The target is a bacterial carboxymuconolactone decarboxylase-like domain-containing protein.

Target sequence: MTSHYLLNNLSAVPLESASEAQALILNQAKKQVGFIPNMYSNMVNLPALLDTYLHGYGLFRESSDLTPAEQEVVFLAISKANNCHYCMAAHSTLAANYSGVAEDVLTAIRGGDVINDTKLAALYAMAVEVNDSRGRPDAASVRTFLQAGYTELHLLAIILAVSVKVLSNYSNHLFNTEVDDVFATYKIT

Starting nanobody, numbered sequentially along the chain: QVQLVESGGGLVQPGGSLRLSCAASGSISKLMEMGWYRQAPGEQRESVASMIFMLANRYADSVKGRFTISRDNAKNTVALQMNSLKPEDTAVYYCHAVIHQRGEFVHYWGQGTQVTVSS

Computed backbone of the complex, before any changes:
């Protein structure tokens, strides 16, 4: 697959040359995580884009009523469905090292194989279907999701996650965002 | 080499408050996690609160709603606000950080600070 950079005039914004508006958002991110991910340096070309992403991302993490592992499964499902290599690398790194996604589950997701945890498989499938159907999942799929122990509020949380990942997955496609070295273990070659 | 320095421990009555602070210094590449563990005598060290790269703050069930982890305006510093303290919160509190250095996640620990909750 040939990737190319589609933007002729926009490039990564280093903190040293950031405008006041850009620097405010980049500095907030740096204080939280100790560095500025490549994705943020690209997205901040439009401060509203990065600001909206960070706000929605934080709300999903804090308010979805999903465990950290479940949150990662949702983000991995959407990012794999959207073919975002950057977000697959980033969320695989979080899944393996911090969110508590079991190794066999992560391997299955990355390989496109069956997820043997029935509850996580239902979550993964609903996230993919909501994303791919543009919010029109089949009634039977919703029933299966609810029967696995999830709620209708979790279905709305998936919509929030889709919105968040559209902001990141799509901007990464336009910039052909380079995977940060901290995520390099899970880079797709 | 990274060094972690805790401060703010001490003796407090049940129901009181303390604020712990931890500053990281040295050759810091990418700070992936920073937070607090505690260990009471004869018990295993347990995670209390953590700020983790791109995740919501994490808290032990026993402290949720009473303790708050926050990032100080100073870089590479985290604070733990401990409210409604109970005798069972008595422990040595350790600052902990995880830093990504040359392809590895390296763990660092502070020397610990004593928190004692007693009448």
């Amino acid at each position: 697959m040939t990737s190319h950079y589609l933007l002729n005039n926009l490039s990564a914004v280093p903190l040293e040359s950031a405008s006041e508006a850009q620097a405010l958002i980049l500095n907030q991110a740096k204080k939280q995580v100790g560095f500025i991910p490549n994705m943020y340096s690209n997205m901040v070309n439009l401060p509203a884009l990065l600001d909206t992403y960070l706000h929605g991302y934080g709300l999903f993490r804090e308010s979805s009523d999903l465990t950290p592992a479940e949150q990662e499964v949702v983000f991995l499902a959407i990012s794999k469905a959207n073919n975002c290599h950057y977000c697959m690398a980033a969320h695989s790194t979080l899944a393996a090292n911090y969110s508590g996604v079991a190794e066999d589950v992560l391997t299955a997701i990355r390989g496109g194989d069956v997820i043997n945890d029935t509850k996580l498989a239902a979550l993964y499938a609903m996230a993919v279907e909501v994303n791919d159907s543009r919010g029109r999942p089949d009634a039977a799929s919703v029933r299966t999701f609810l029967q696995a122990g999830y709620t209708e509020l979790h279905l709305l949380a998936i919509i929030l996650a889709v919105s968040v990942k559209v902001l990141s997955n799509y901007s990464n496609h336009l910039f052909n965002t380079e995977v940060d070295d901290v995520f390099a273990t899970y880079k797709i070659t | 080499q990274v060094q972690l320095v805790e401060s703010g421990g001490g003796l407090v009555q049940p129901g009181g408050s303390l604020r712990l602070s931890c500053a990281a210094s040295g050759s810091i590449s990418k700070l992936m996690e920073m937070g607090w563990y505690r260990q009471a005598p004869g018990e295993q060290r347990e995670s209390v609160a953590s700020m983790i790269f791109m995740l919501a703050n994490r808290y032990a069930d026993s402290v949720k709603g009473r303790f708050t982890i926050s990032r100080d305006n100073a870089k590479n510093t985290v604070a733990l606000q401990m409210n409604s303290l109970k005798p069972e919160d008595t422990a040595v509190y350790y600052c902990h950080a995880v830093i990504h250095q040359r392809g590895e996640f390296v763990h660092y620990w502070g020397q610990g600070t004593q928190v004692t909750v007693s009448s």

All structures and effects on binding described here are computed predictions, not laboratory measurements.

## Round 1: F53H

The CDR2 substitution F53H makes the nanobody far less likely to bind, by the model. Binder Phe53 rests in a hydrophobic patch formed by target Val33, Phe35, Pro37, Leu94 and Phe183. With histidine there, the binder cannot be placed reliably, perhaps because these side chains offer a polar ring no hydrogen-bond partners. The starting design remains the parent sequence.

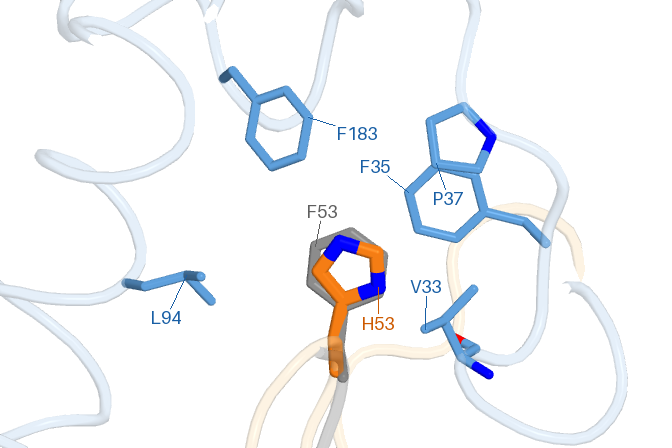
F53H beside target Val33, Phe35, Pro37, Leu94 and Phe183, with the old side chain gray, the new one orange and target residues blue. The close-ups each come from a single predicted structure, whose polar contacts are dashed; the discussion ignores those that don't recur across predictions.

## Round 2: M54Y

With M54Y, predicted binding becomes much less likely. Binder Met54 lies against target Tyr57, while its backbone hydrogen-bonds to Tyr57 and Arg61. The variant has no convincing docked arrangement. A rigid ring may not fit where a flexible methionine does, and Met54 stays.

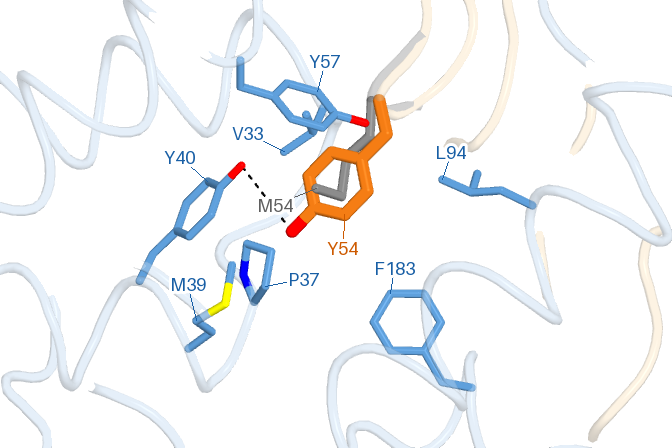
M54Y among target Val33, Pro37, Tyr57, Leu94 and Phe183.

## Round 3: M32G

In CDR1, M32G sharply lowers the modelled chance of binding and is discarded. Binder Met32 touches target Tyr98 and Val182, and with glycine the geometry of the complex is uncertain. Removing the side chain probably leaves a gap and may also loosen the loop.

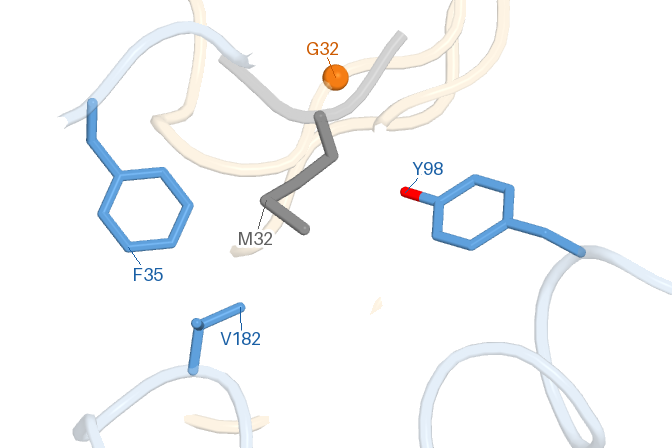
M32G near target Phe35, Tyr98 and Val182.

## Round 4: F53G

The F53G variant is less likely to bind, by the model. Glycine gives up the ring's hydrophobic contacts and only grazes target Gln32 and Val33. The binder shifts, and its Met54 no longer packs against target Tyr57. Phe53 is kept. Glycine costs less than histidine did, which suggests that this patch tolerates a vacancy better than a polar occupant.

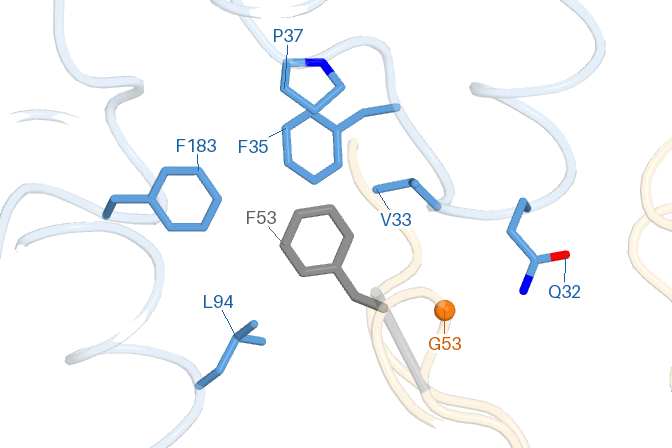
F53G with target Gln32, Val33, Phe35, Leu94 and Phe183.

## Round 5: L31I

L31I leaves the predicted likelihood of binding about the same. Either isomer at this CDR1 position just brushes target Val33 and Gly34, so branching seems to matter little. Binder Glu33 loses its contact with target Tyr98 at no evident cost. The parent sequence keeps leucine.

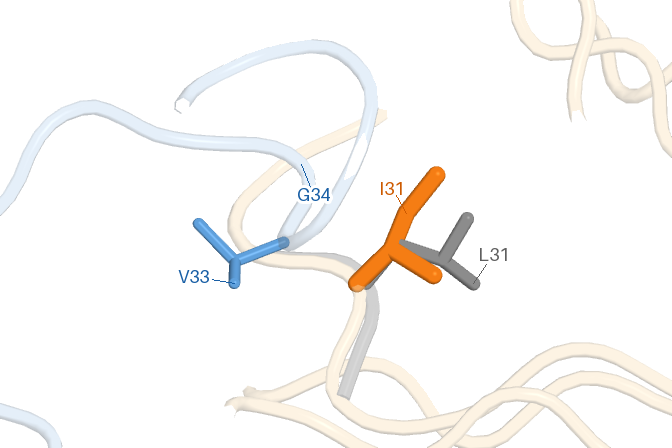
L31I next to target Val33 and Gly34.

## Round 6: F105H

In CDR3, F105H makes binding less likely in the model. Binder Phe105 lies against target Asn97 and Val182, whereas histidine instead contacts target Tyr98 and hydrogen-bonds to it. That bond apparently does not repay the lost packing, so Phe105 remains.

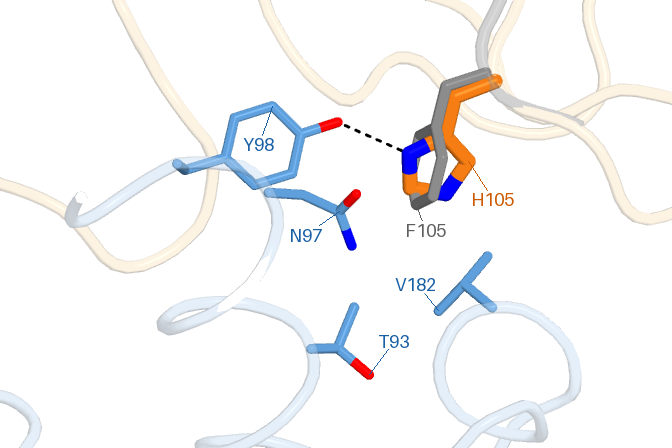
F105H near target Thr93, Asn97, Tyr98 and Val182.

## Round 7: F105R

At the same position, F105R is far less likely to bind, by the model, and is set aside. No dependable complex emerges, so the arginine's contacts are unknown. A long, charged side chain is plausibly a poor substitute for a flat nonpolar face against target Asn97 and Val182.

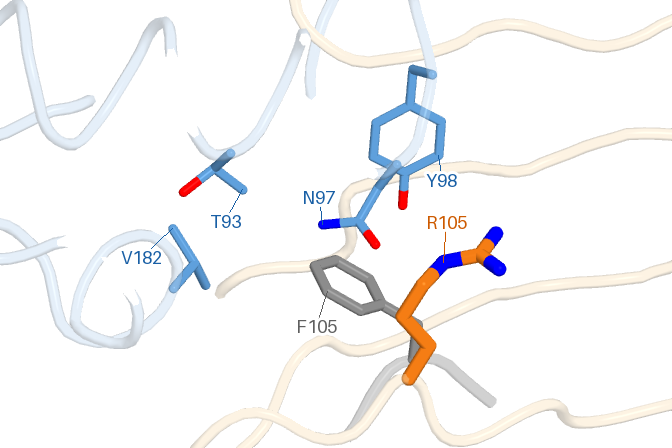
F105R beside target Thr93, Asn97, Tyr98 and Val182.

## Round 8: M32L

M32L makes the design more likely to bind, by the model, and enters the parent sequence. Leucine keeps the contact with target Val182 and trades Tyr98 for Phe35. CDR2 adjusts too: binder Phe53 exchanges target Pro37 for Tyr98, while binder Met54 picks up target Val33 and Pro37. The compact, branched side chain seems to let the whole hydrophobic cluster settle more snugly.

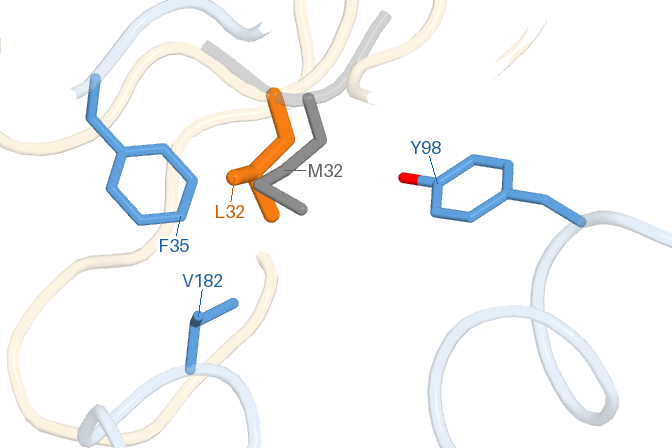
M32L among target Phe35, Tyr98 and Val182.

## Round 9: F105A

With F105A, the computed chance of binding falls steeply. In the current parent sequence, binder Phe105 leans on target Asn97 and Tyr98. A methyl group probably cannot cover that surface, and the model finds no trustworthy placement for the variant. Phenylalanine is retained.

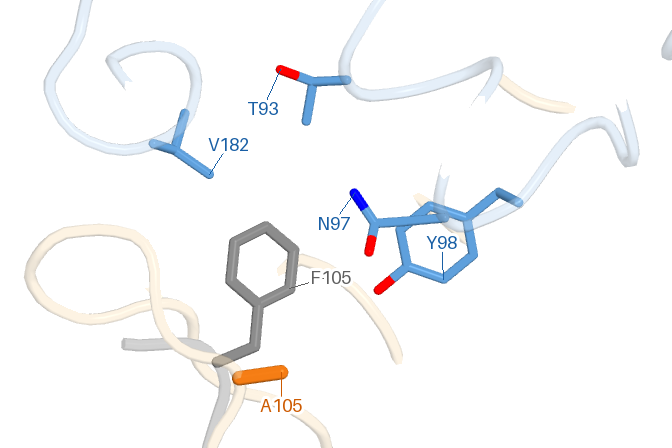
F105A, overlaid on the parent's pose, near target Thr93, Asn97, Tyr98 and Val182.

## Round 10: I52E

The I52E variant is about as likely to bind as the parent sequence, by the model. Binder Ile52 touches target Tyr98, while glutamate finds no lasting partner. Binder Phe53 gains target Val182 as binder Leu32 loses it, and binder Met54 loses packing with target Pro37 and Tyr57. These contacts do not explain the unchanged outcome. The substitution is not carried forward.

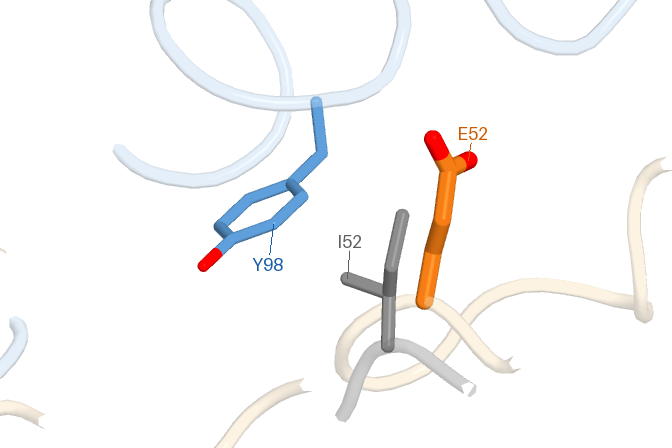
I52E beside target Tyr98.

## Round 11: L31S

L31S reduces the predicted likelihood of binding, so leucine stays. Serine, like leucine, only skims target Val33, but binder Phe53 loses target Tyr98, and binder Met54 loses target Pro37 and Leu94. Since isoleucine is tolerated, a bulky hydrophobic residue here may act indirectly, by supporting CDR2.

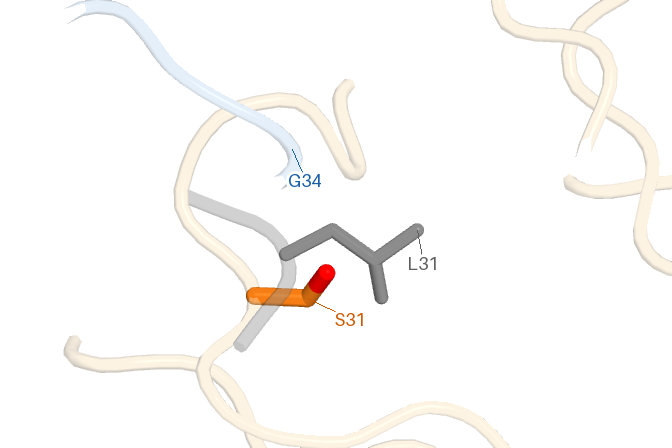
L31S next to target Gly34.

## Round 12: F53Y

By the model, F53Y leaves the nanobody much less likely to bind. Binder Phe53 is now surrounded by target Val33, Phe35, Leu94, Tyr98 and Phe183, and one added hydroxyl is enough to make the docking unreliable. As with histidine, burying a polar group is a likely cost, possibly compounded by crowding. Phe53 stays.

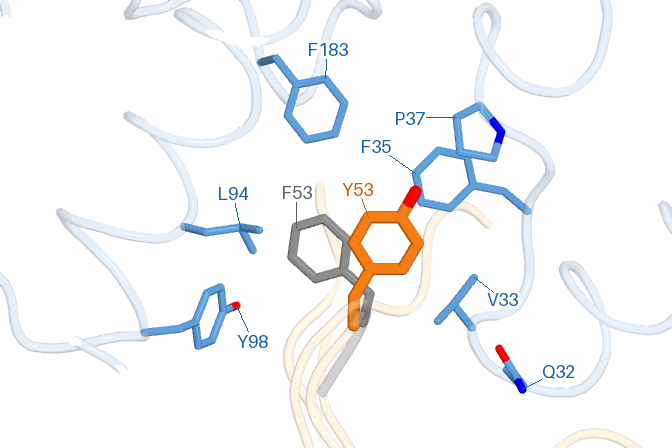
F53Y among target Val33, Phe35, Leu94, Tyr98 and Phe183.

## Round 13: E33Q

E33Q has no appreciable effect on the modelled chance of binding. Binder Glu33 in CDR1 rests against target Tyr98, which glutamine hardly reaches. Neither the charge nor that contact appears important, and the parent sequence is unchanged.

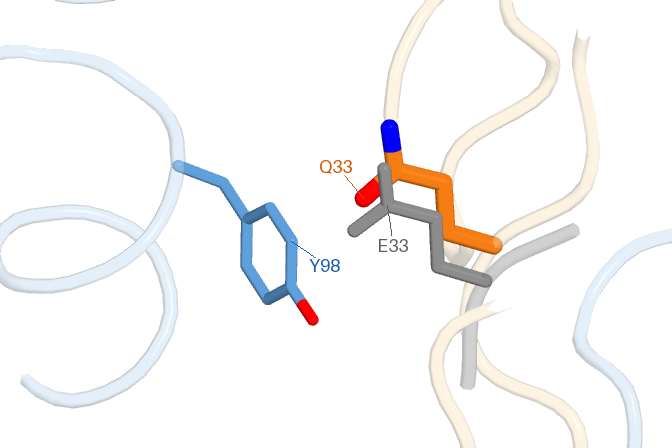
E33Q near target Tyr98.

## Round 14: L55T

After L55T, binding is predicted to be less likely. Binder Leu55 in CDR2 packs against target Arg61 and Tyr98, whereas threonine makes only a glancing contact with Arg61. It is probably too short and polar to span the two, so leucine is kept.

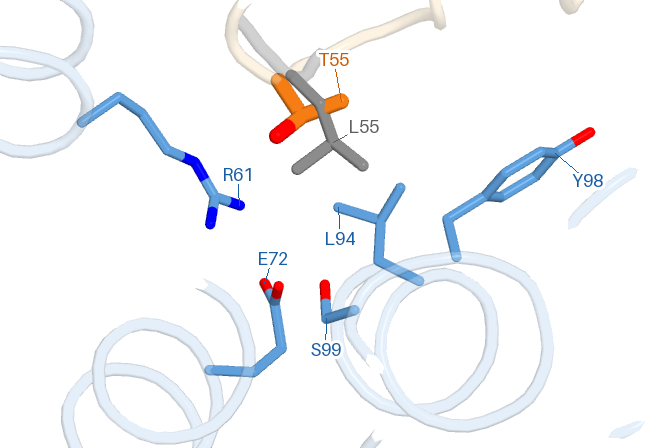
L55T with target Arg61, Glu72, Leu94, Tyr98 and Ser99.

## Round 15: L32F

L32F gives a design far less likely to bind, by the model, and is dropped. Binder Leu32 fits against target Phe35 and Val182, but the phenylalanine variant has no well-defined position on the target. Taken with glycine and methionine, this points to a space that needs filling but cannot hold an aromatic ring.

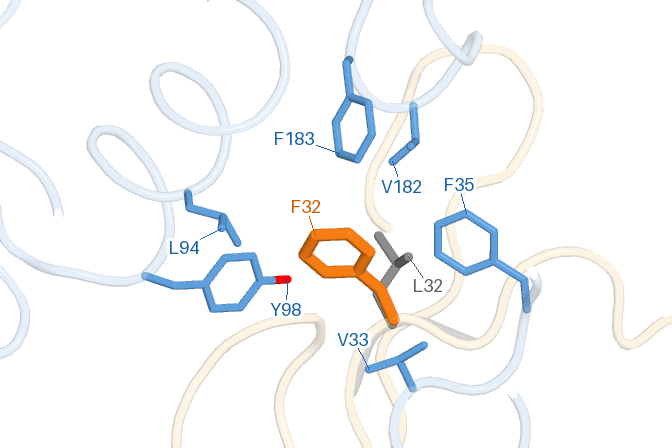
L32F among target Val33, Phe35, Tyr98, Val182 and Phe183.

## Round 16: V98D

In CDR3, V98D raises the predicted likelihood of binding and joins the parent sequence. Binder Val98 scarcely meets target Tyr98, whereas aspartate both packs against it and hydrogen-bonds to it. A carboxylate is a natural acceptor for a tyrosine hydroxyl, which may explain the gain. In the binder's framework, Arg71 also picks up a hydrogen bond to the backbone of target Lys31.

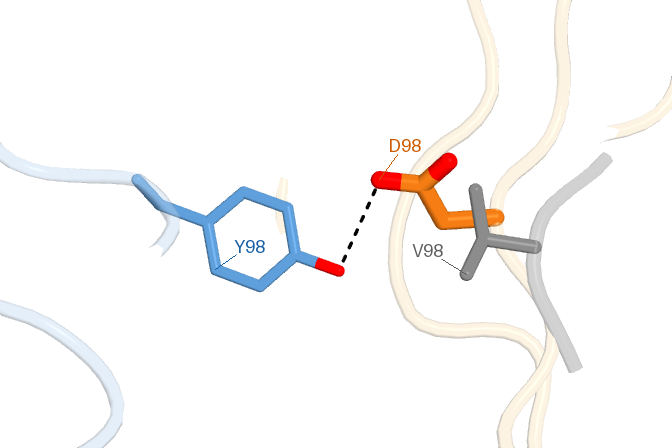
V98D beside target Tyr98.

## Round 17: H100F

With H100F, the nanobody is more likely to bind, by the model, and the substitution is carried forward. Both rings at this CDR3 position lie against target Asp181 and Val182, so the contacts alone do not explain the difference. Phenylalanine may simply be a better cover for the nonpolar valine.

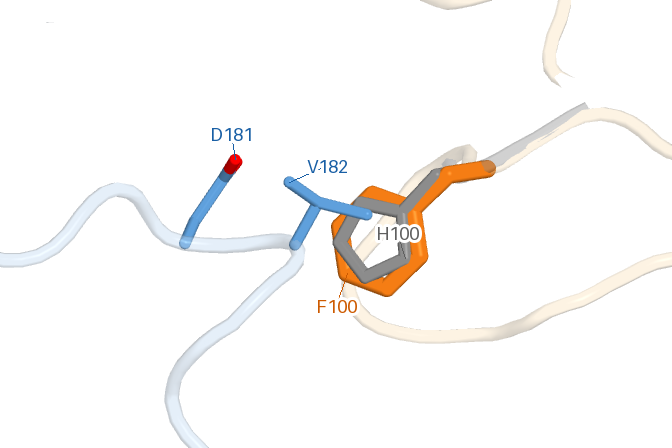
H100F near target Asp181 and Val182.

## Round 18: F100L

F100L lowers the modelled chance of binding, and Phe100 stays. Leucine still touches target Asp181 and Val182. Binder Glu33, Phe53 and Leu55 gain contacts with target Tyr98, Val182 and Leu94, respectively, but binder Met54 loses packing with target Pro37 and Tyr57. Since histidine and leucine both trail phenylalanine, the position seems to prefer a side chain that is both flat and nonpolar.

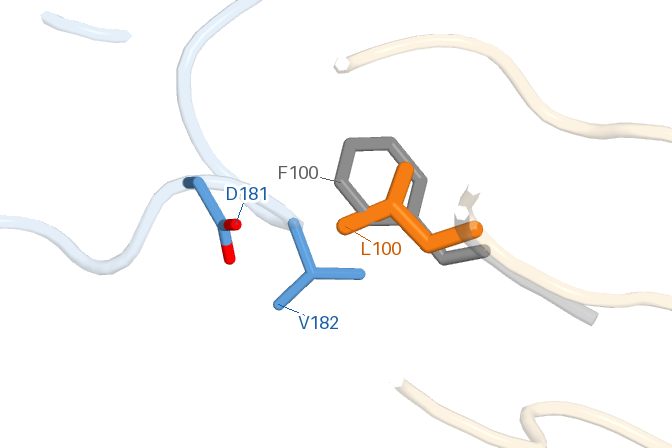
F100L beside target Asp181 and Val182.

## What this target wants

The best design carries M32L+V98D+H100F. By the model, it is far more likely to bind than the starting nanobody, and its interface is predicted with confidence.

Final sequence: QVQLVESGGGLVQPGGSLRLSCAASGSISKLLEMGWYRQAPGEQRESVASMIFMLANRYADSVKGRFTISRDNAKNTVALQMNSLKPEDTAVYYCHADIFQRGEFVHYWGQGTQVTVSS

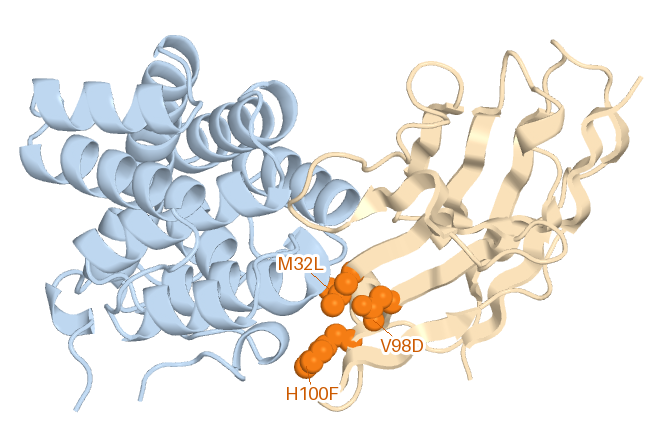
The final complex, with the target pale blue, the binder pale orange and the side chains of M32L+V98D+H100F as orange spheres.

The predictions favor a closely fitted hydrophobic core over target Val33, Phe35, Pro37, Leu94, Val182 and Phe183. The binder supplies it with phenylalanine at 53, a medium-sized leucine at 32 and a flexible methionine at 54, whose backbone also hydrogen-bonds to target Tyr57 and Arg61.

Around that core, they favor phenylalanines at binder positions 100 and 105 against target Val182, leucine at 55 spanning target Arg61 and Tyr98, and aspartate at 98 to hydrogen-bond with that tyrosine. Binder position 31 does best with leucine or isoleucine, while 52 and 33 each tolerate the one substitution tried. Binder Lys30 forms a salt bridge with target Asp181 in both the starting and final designs, though its contribution is untested.

The predictions argue against polar rings or glycine at binder position 53, tyrosine at 54, a missing or oversized side chain at 32, small polar residues at 31 and 55, and small, polar or charged replacements at 105.